# Designing a minibinder for a fructose PTS component

The target is the PTS system fructose-specific IIA component/PTS system fructose-specific IIC component from Eubacteriales, possibly just one domain of it.

Target sequence: MQEDSVFKKEYVLLDADVSTKEECLAFIAEKAVKFGISSGVQATVDGFMERENVDSTGFSDGFAIPHTRCDAILKPSVLVVKTKHGIDWPSMDGEATVVVLALLVPKEVGGTVHLKLLSALSRKLVNAEFQKSLLNSDDPDEIFGIINQAIQS

Starting binder: SLREKLEEMVEELIREFEEEMIEAKKEGKGSSESFNKIMDRMLDSFLSRNKGNIDNFKLIPHQYSKLKFLMSQFASFLL

Predicted starting complex, target first:
Amino acid sequence: MQEDSVFKKEYVLLDADVSTKEECLAFIAEKAVKFGISSGVQATVDGFMERENVDSTGFSDGFAIPHTRCDAILKPSVLVVKTKHGIDWPSMDGEATVVVLALLVPKEVGGTVHLKLLSALSRKLVNAEFQKSLLNSDDPDEIFGIINQAIQS
Amino acid sequence: SLREKLEEMVEELIREFEEEMIEAKKEGKGSSESFNKIMDRMLDSFLSRNKGNIDNFKLIPHQYSKLKFLMSQFASFLL
Repeated sequence: MQEDSVFKKEYVLLDADVSTKEECLAFIAEKAVKFGISSGVQATVDGFMERENVDSTGFSDGFAIPHTRCDAILKPSVLVVKTKHGIDWPSMDGEATVVVLALLVPKEVGGTVHLKLLSALSRKLVNAEFQKSLLNSDDPDEIFGIINQAIQS
Repeated sequence: SLREKLEEMVEELIREFEEEMIEAKKEGKGSSESFNKIMDRMLDSFLSRNKGNIDNFKLIPHQYSKLKFLMSQFASFLL
């Protein structure tokens, strides 16, 4: 399918040179604007931080799942970031984050799309082979296939 | 393997929780109290239904905590 899908190969962002959670979220927001996903960088960062301030989205095993549902987001999207160096994202196990699964959803599209994406990724995040595959890959086509399959599940 | 079996059980619970969240939203239950009530009920049911597997689940550290973390992320849908 080449329709306007929530995930595309160009949304796989490898070797990201970010040093903090806030830099990572700003990097994601900048890419979201570039890709036509968002109308504004700061508004997107604010949306992510509004969610982060409720409680951290740092999971475990090197993963974080930041997400936002706000008016700045123009279409539902998933962005995947692998950081060049592990970054401090407060997490369950205190491990540095190296894979960031970001969900961006328009407020108006409805929460069901957001819920289904979060559910699909959450179901895969309990799977050790899924995690290992993402952690060990530097191939954007391979990562795209892994995530795209997860979203369709 | 034990880990794979637990992963399948947890995946199914997360699917069920997704359905409960969709239903709760339709019923206008968009509060922290409603979310926590639903989450607690489903976790208690999961533990009860899987009593023998729960002993094995406790032998795999942090799996229950990871499940609770992932389910807690759904709060943003209701709130």

Every structure and binding outcome described here is computed, not measured.

## Binder position 74 and the start of helix 1

Round 1. F74, on the binder's helix 3, rests against target L115, L118 and S119. What does the edit F74Y do?

Prediction: Binding is much weaker, so the starting design remains the current lead. The tyrosine variant cannot be placed reliably on the target. This largely hydrophobic site probably lacks room for the added hydroxyl.

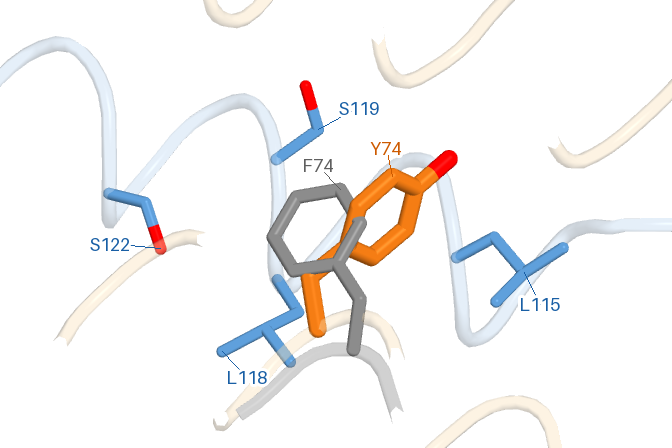
F74Y beside target L115, L118, S119 and S122, with the old side chain gray, the new one orange and target residues blue. Throughout, dashed lines are the polar contacts of just the one model drawn; the text follows the consensus of the predictions, so the two can differ.

Round 2. On binder helix 1, E7 lies against target V126 and N127 and hydrogen-bonds to the backbone of A128. How does E7Q compare?

Prediction: The edit weakens binding and is dropped. Glutamine keeps the packing but loses the hydrogen bond, and binder M21 leaves target L115. A charged carboxylate is likely the better partner for that backbone.

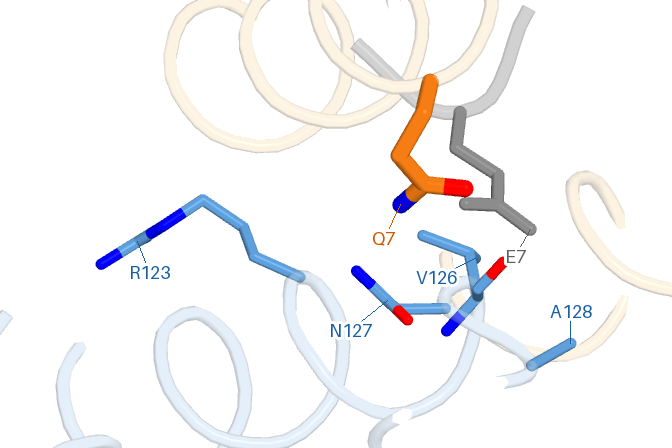
E7Q with target R123, V126, N127 and A128.

Round 3. R3, near the beginning of helix 1, only grazes target A128. What follows from R3M?

Prediction: Weaker binding, so R3 stays. Methionine makes no consistent contact with the target, but so small a change in contacts does not explain the result.

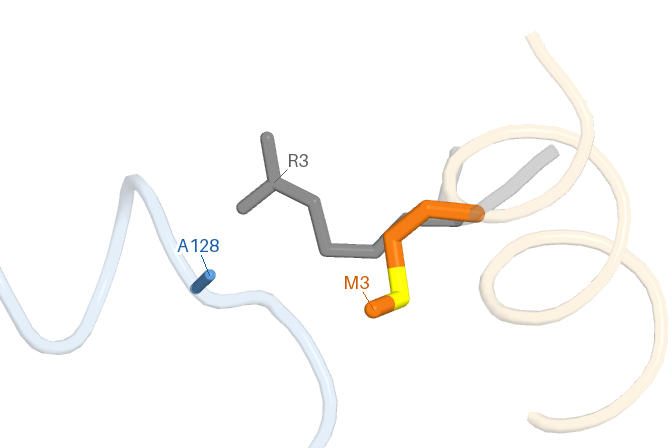
R3M near target A128.

Round 4. What happens when F74W puts tryptophan where phenylalanine meets target L115, L118 and S119?

Prediction: Binding is far weaker, and the edit is discarded. No dependable bound arrangement emerges. As with tyrosine, the side chain is probably too large for the site.

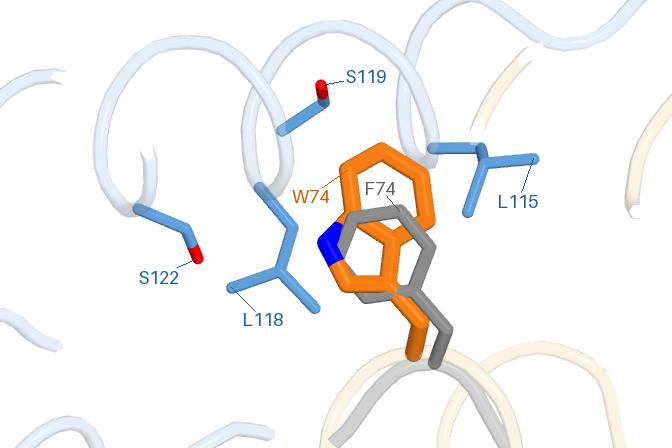
F74W with target L115, L118, S119 and S122.

## Helix 3 along the target's H114 to S122 stretch

Round 5. Binder F77 makes only glancing contact with target L115. How does F77M fare?

Prediction: It binds more weakly than the current lead and is set aside. Methionine reaches target H67, H114 and L118, while binder F74 gains target S122 and binder L78 gains target L115. Binder Q73, however, loses target I65. The contacts give no clear explanation, and adding more evidently does not guarantee improvement.

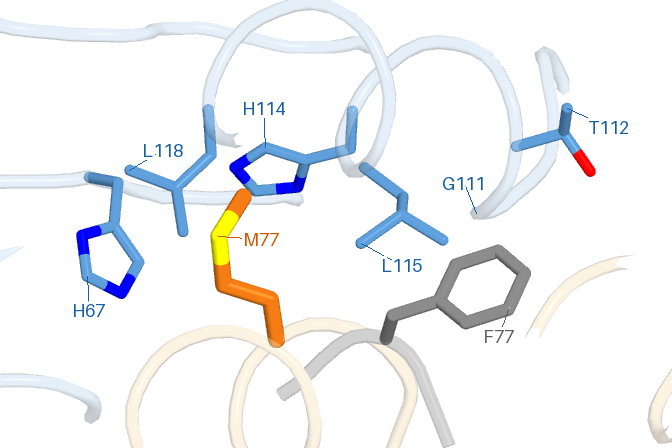
F77M among target H67, G111, T112, H114, L115 and L118.

Round 6. F74S exchanges the ring lying on target L115, L118 and S119 for a small polar group. What is the effect?

Prediction: Binding weakens, and serine is not kept. It merely brushes those residues and target S122. Binder L78 picks up target L115, but binder E7 and I14 lose target N127 and S122, respectively. Serine probably fits but leaves the hydrophobic site underfilled.

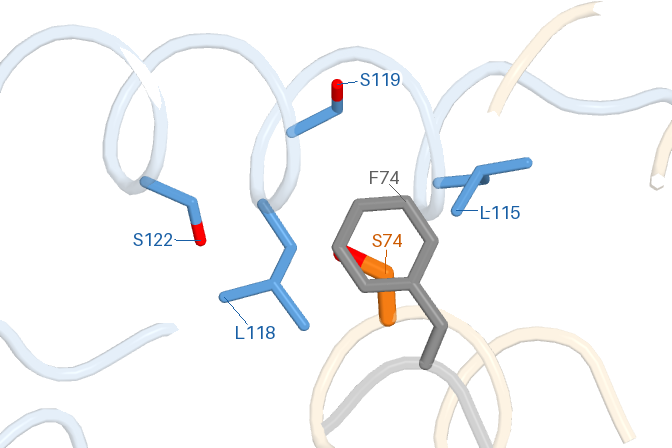
F74S with target L115, L118, S119 and S122.

Round 7. With F74M, a flexible thioether replaces the ring against target L115, L118 and S119. How does the design respond?

Prediction: Binding is stronger, and this variant becomes the current lead. Methionine retains all three contacts, and binder L78 now rests on target L115. A nonpolar chain that can bend probably fills this confined space more comfortably than a rigid ring.

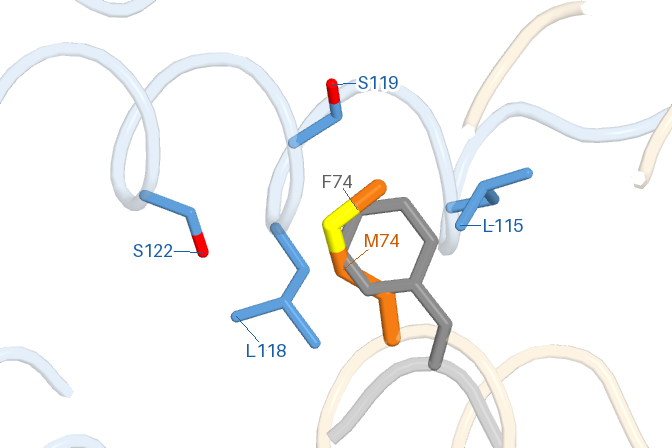
F74M with target L115, L118, S119 and S122.

## Around target S122 and R123

Round 8. R15, on binder helix 1, lies against target R123, bringing two positive charges close together. What does R15L change?

Prediction: The edit strengthens binding and joins M74 in the current lead. Leucine still contacts target R123, so the likely benefit is that packing survives while the charge repulsion disappears.

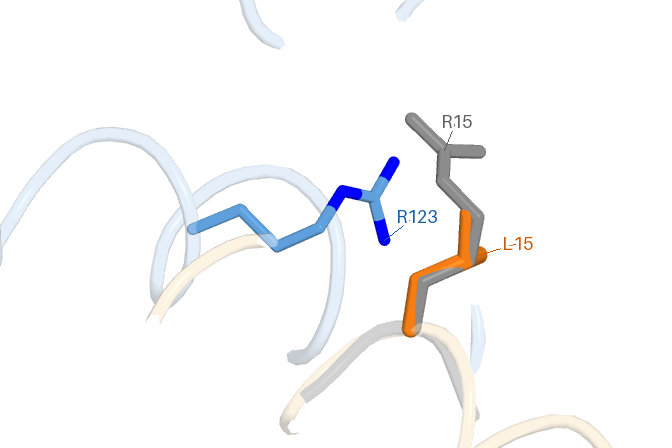
R15L beside target R123.

Round 9. L70, on binder helix 3, contacts target F59 and S122. Where does L70Q leave the design?

Prediction: Binding is about the same, and L70 is retained. Glutamine keeps both contacts and hydrogen-bonds to target S122, while binder E18 loses its packing on target K116. The new bond may only repay the cost of taking a polar group out of water.

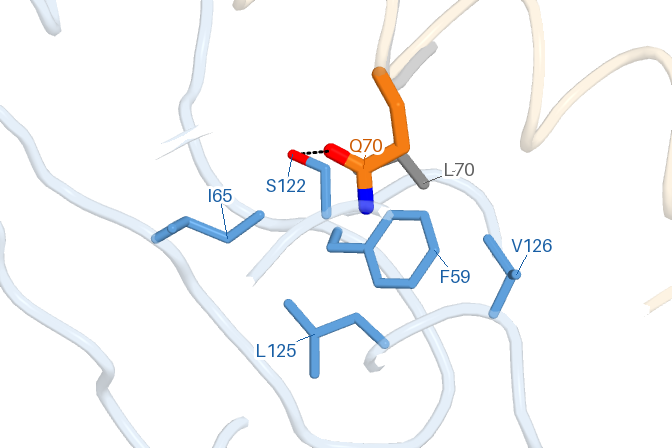
L70Q with target F59, I65, S122, L125 and V126.

Round 10. M74 now occupies the site formed by target L115, L118 and S119. What comes of M74R?

Prediction: Much weaker binding, so the current lead stands. The arginine variant has no trustworthy position on the target. Although flexible, arginine is longer than methionine and would probably bury a charge against the leucines.

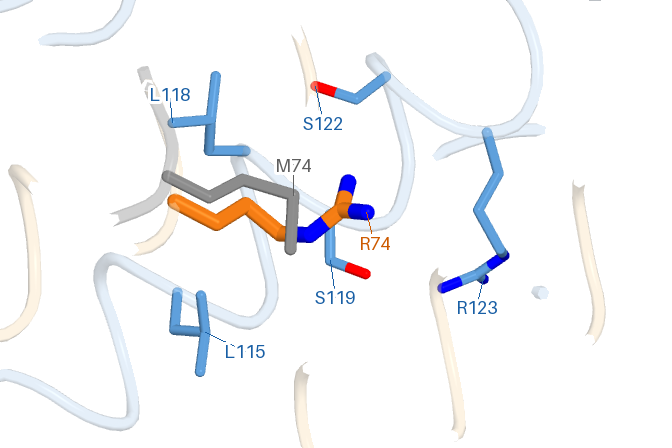
M74R with target L115, L118, S119, S122 and R123.

Round 11. How does M74H, with its compact polar ring, compare with methionine against target L115, L118 and S119?

Prediction: Binding is far weaker, and methionine stays. Histidine hydrogen-bonds to target S122 but loses L115. Helix 1 contacts also shift: binder R3 and L6 gain contacts around target V126 to E129, binder E7 loses target V126 and its bond to A128, and binder I14 loses target R123. The polar ring seems to unsettle the wider interface.

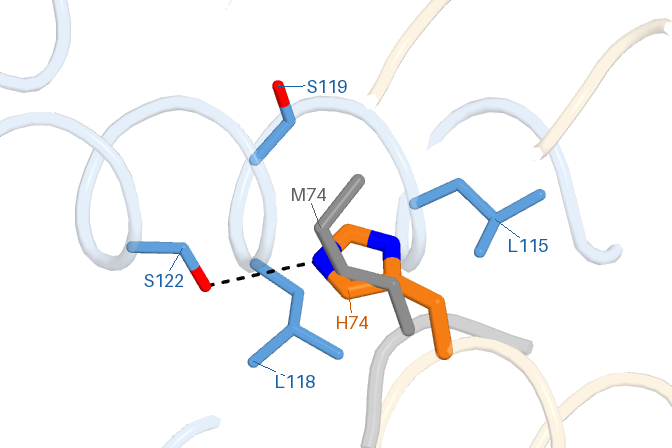
M74H with target L115, L118, S119 and S122.

## Helix 3 and the edges of the interface

Round 12. Near the end of helix 3, binder L78 touches target L115. What is the outcome of L78Y?

Prediction: Binding becomes stronger, and Y78 is carried forward with L15 and M74. Tyrosine spans target T112, H114 and L115. This broader coverage probably outweighs the loss of binder E18's packing on target K116 and binder F77's backbone hydrogen bond to target H114. At this edge, the hydroxyl may stay exposed to water.

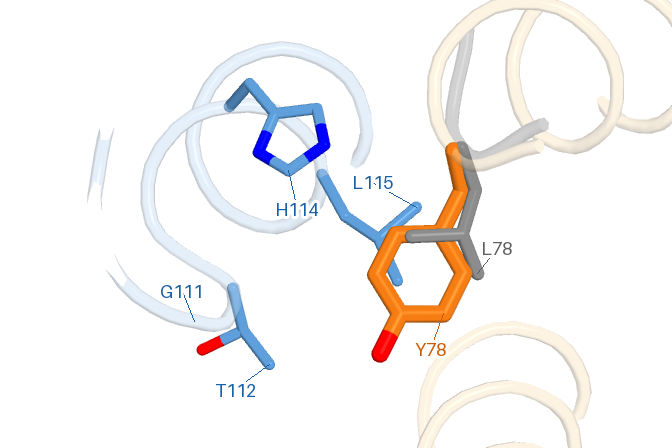
L78Y with target G111, T112, H114 and L115.

Round 13. With Y78 in place, M74 still contacts target L115, L118 and S119. What does M74R do in this setting?

Prediction: Once again binding is much weaker, and the edit is rejected. No reliable complex is found, suggesting that the nearby tyrosine does nothing to accommodate a long, charged side chain.

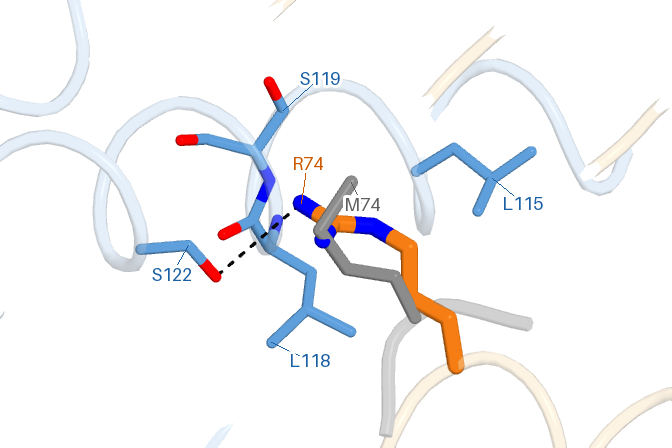
M74R with target L115, L118, S119 and S122.

Round 14. Binder S72, on helix 3, has no lasting contact with the target. What difference does S72Q make?

Prediction: Binding is essentially unchanged, so S72 remains. Glutamine also stays clear of the target, which probably explains the tolerance, although binder Q73 loses a hydrogen bond to the backbone of target S56.

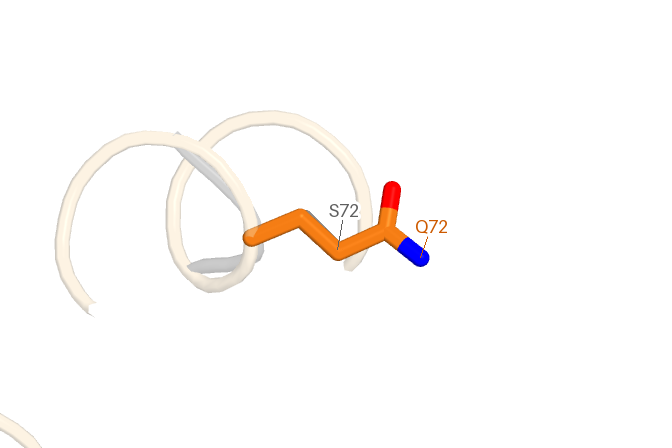
S72Q, with no target residue close enough to be drawn.

Round 15. S76, also on binder helix 3, just skims target R51. How does S76N perform?

Prediction: It binds about as well as the current lead and is not adopted. Asparagine brushes target R51 and V54, probably too lightly to matter.

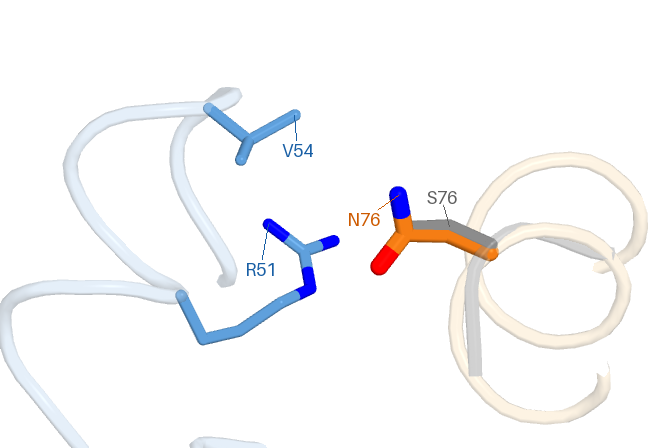
S76N near target R51 and V54.

Round 16. Binder E7 contacts target V126 and N127 and bonds to the A128 backbone. What results from E7I?

Prediction: Binding is weaker, so glutamate stays. Isoleucine keeps only target N127. Elsewhere, binder E18 gains a salt bridge to target K116 and binder L70 reaches target L125, while binder F69 loses target G58 and binder Q73 loses its bond to target S56. Both replacements for E7 give up the A128 hydrogen bond, making that the likely shared cause.

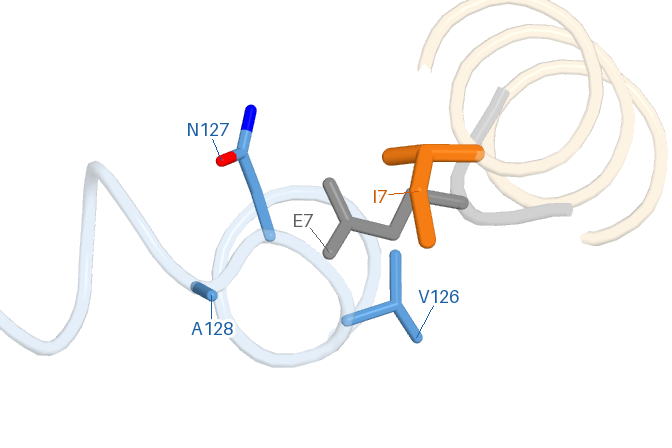
E7I with target V126, N127 and A128.

Round 17. Binder S65, on helix 3, sits at the fringe of target M92. What does S65K bring?

Prediction: Binding hardly changes, and the current lead is kept. Lysine likewise only grazes target M92, so its charge probably stays in water.

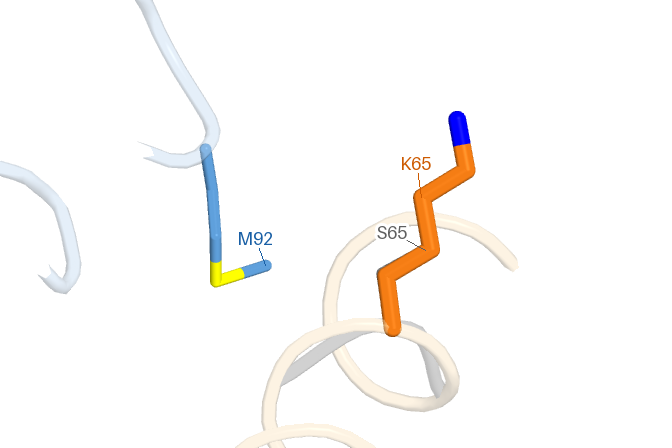
S65K near target M92.

## What this target wants from a binder

The best design combines F74M, R15L and L78Y. Its interface is modelled with confidence, and its predicted binding is much stronger than that of the starting design.

Final binder: SLREKLEEMVEELILEFEEEMIEAKKEGKGSSESFNKIMDRMLDSFLSRNKGNIDNFKLIPHQYSKLKFLMSQMASFYL

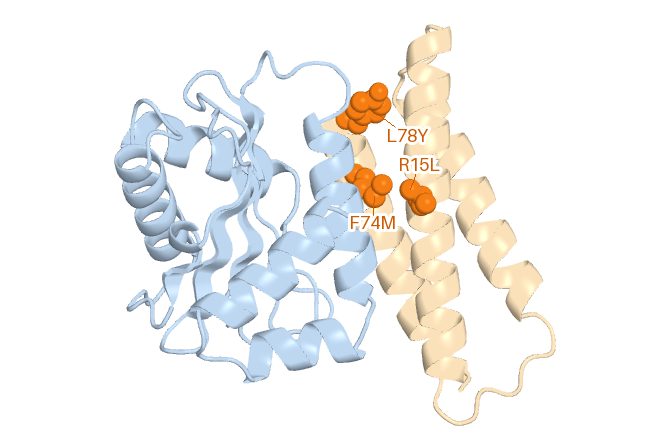
The whole final complex, with the target pale blue, the binder pale orange and side chains that differ from the start shown as orange spheres.

On binder helix 3, the predictions favor methionine at 74, a flexible nonpolar fit for target L115, L118 and S119. They favor tyrosine at 78 across target T112, H114 and L115, and phenylalanine over methionine at 77. In the final model, binder F77 lies against target H67, V105, H114 and L118. Position 70 accepts leucine or glutamine, while the edits tried at 65, 72 and 76 matter little.

On helix 1, the predictions favor uncharged leucine at 15 beside target R123, glutamate at 7 to bond with the target A128 backbone and, for unclear reasons, arginine over methionine at 3.

Other modelled contacts go untested. Binder V10, E11, I14, E18, M21 and I22 line the target between T112 and V126. Binder K66 forms a salt bridge with target D61, binder F69 covers target T57 to F59 and M92, and binder Q73 hydrogen-bonds to target R51 and S56.

The predictions argue against a positive charge at binder position 15 and against giving up the carboxylate at 7. Above all, they disfavor bulky, polar or charged side chains at 74, where even small serine falls short.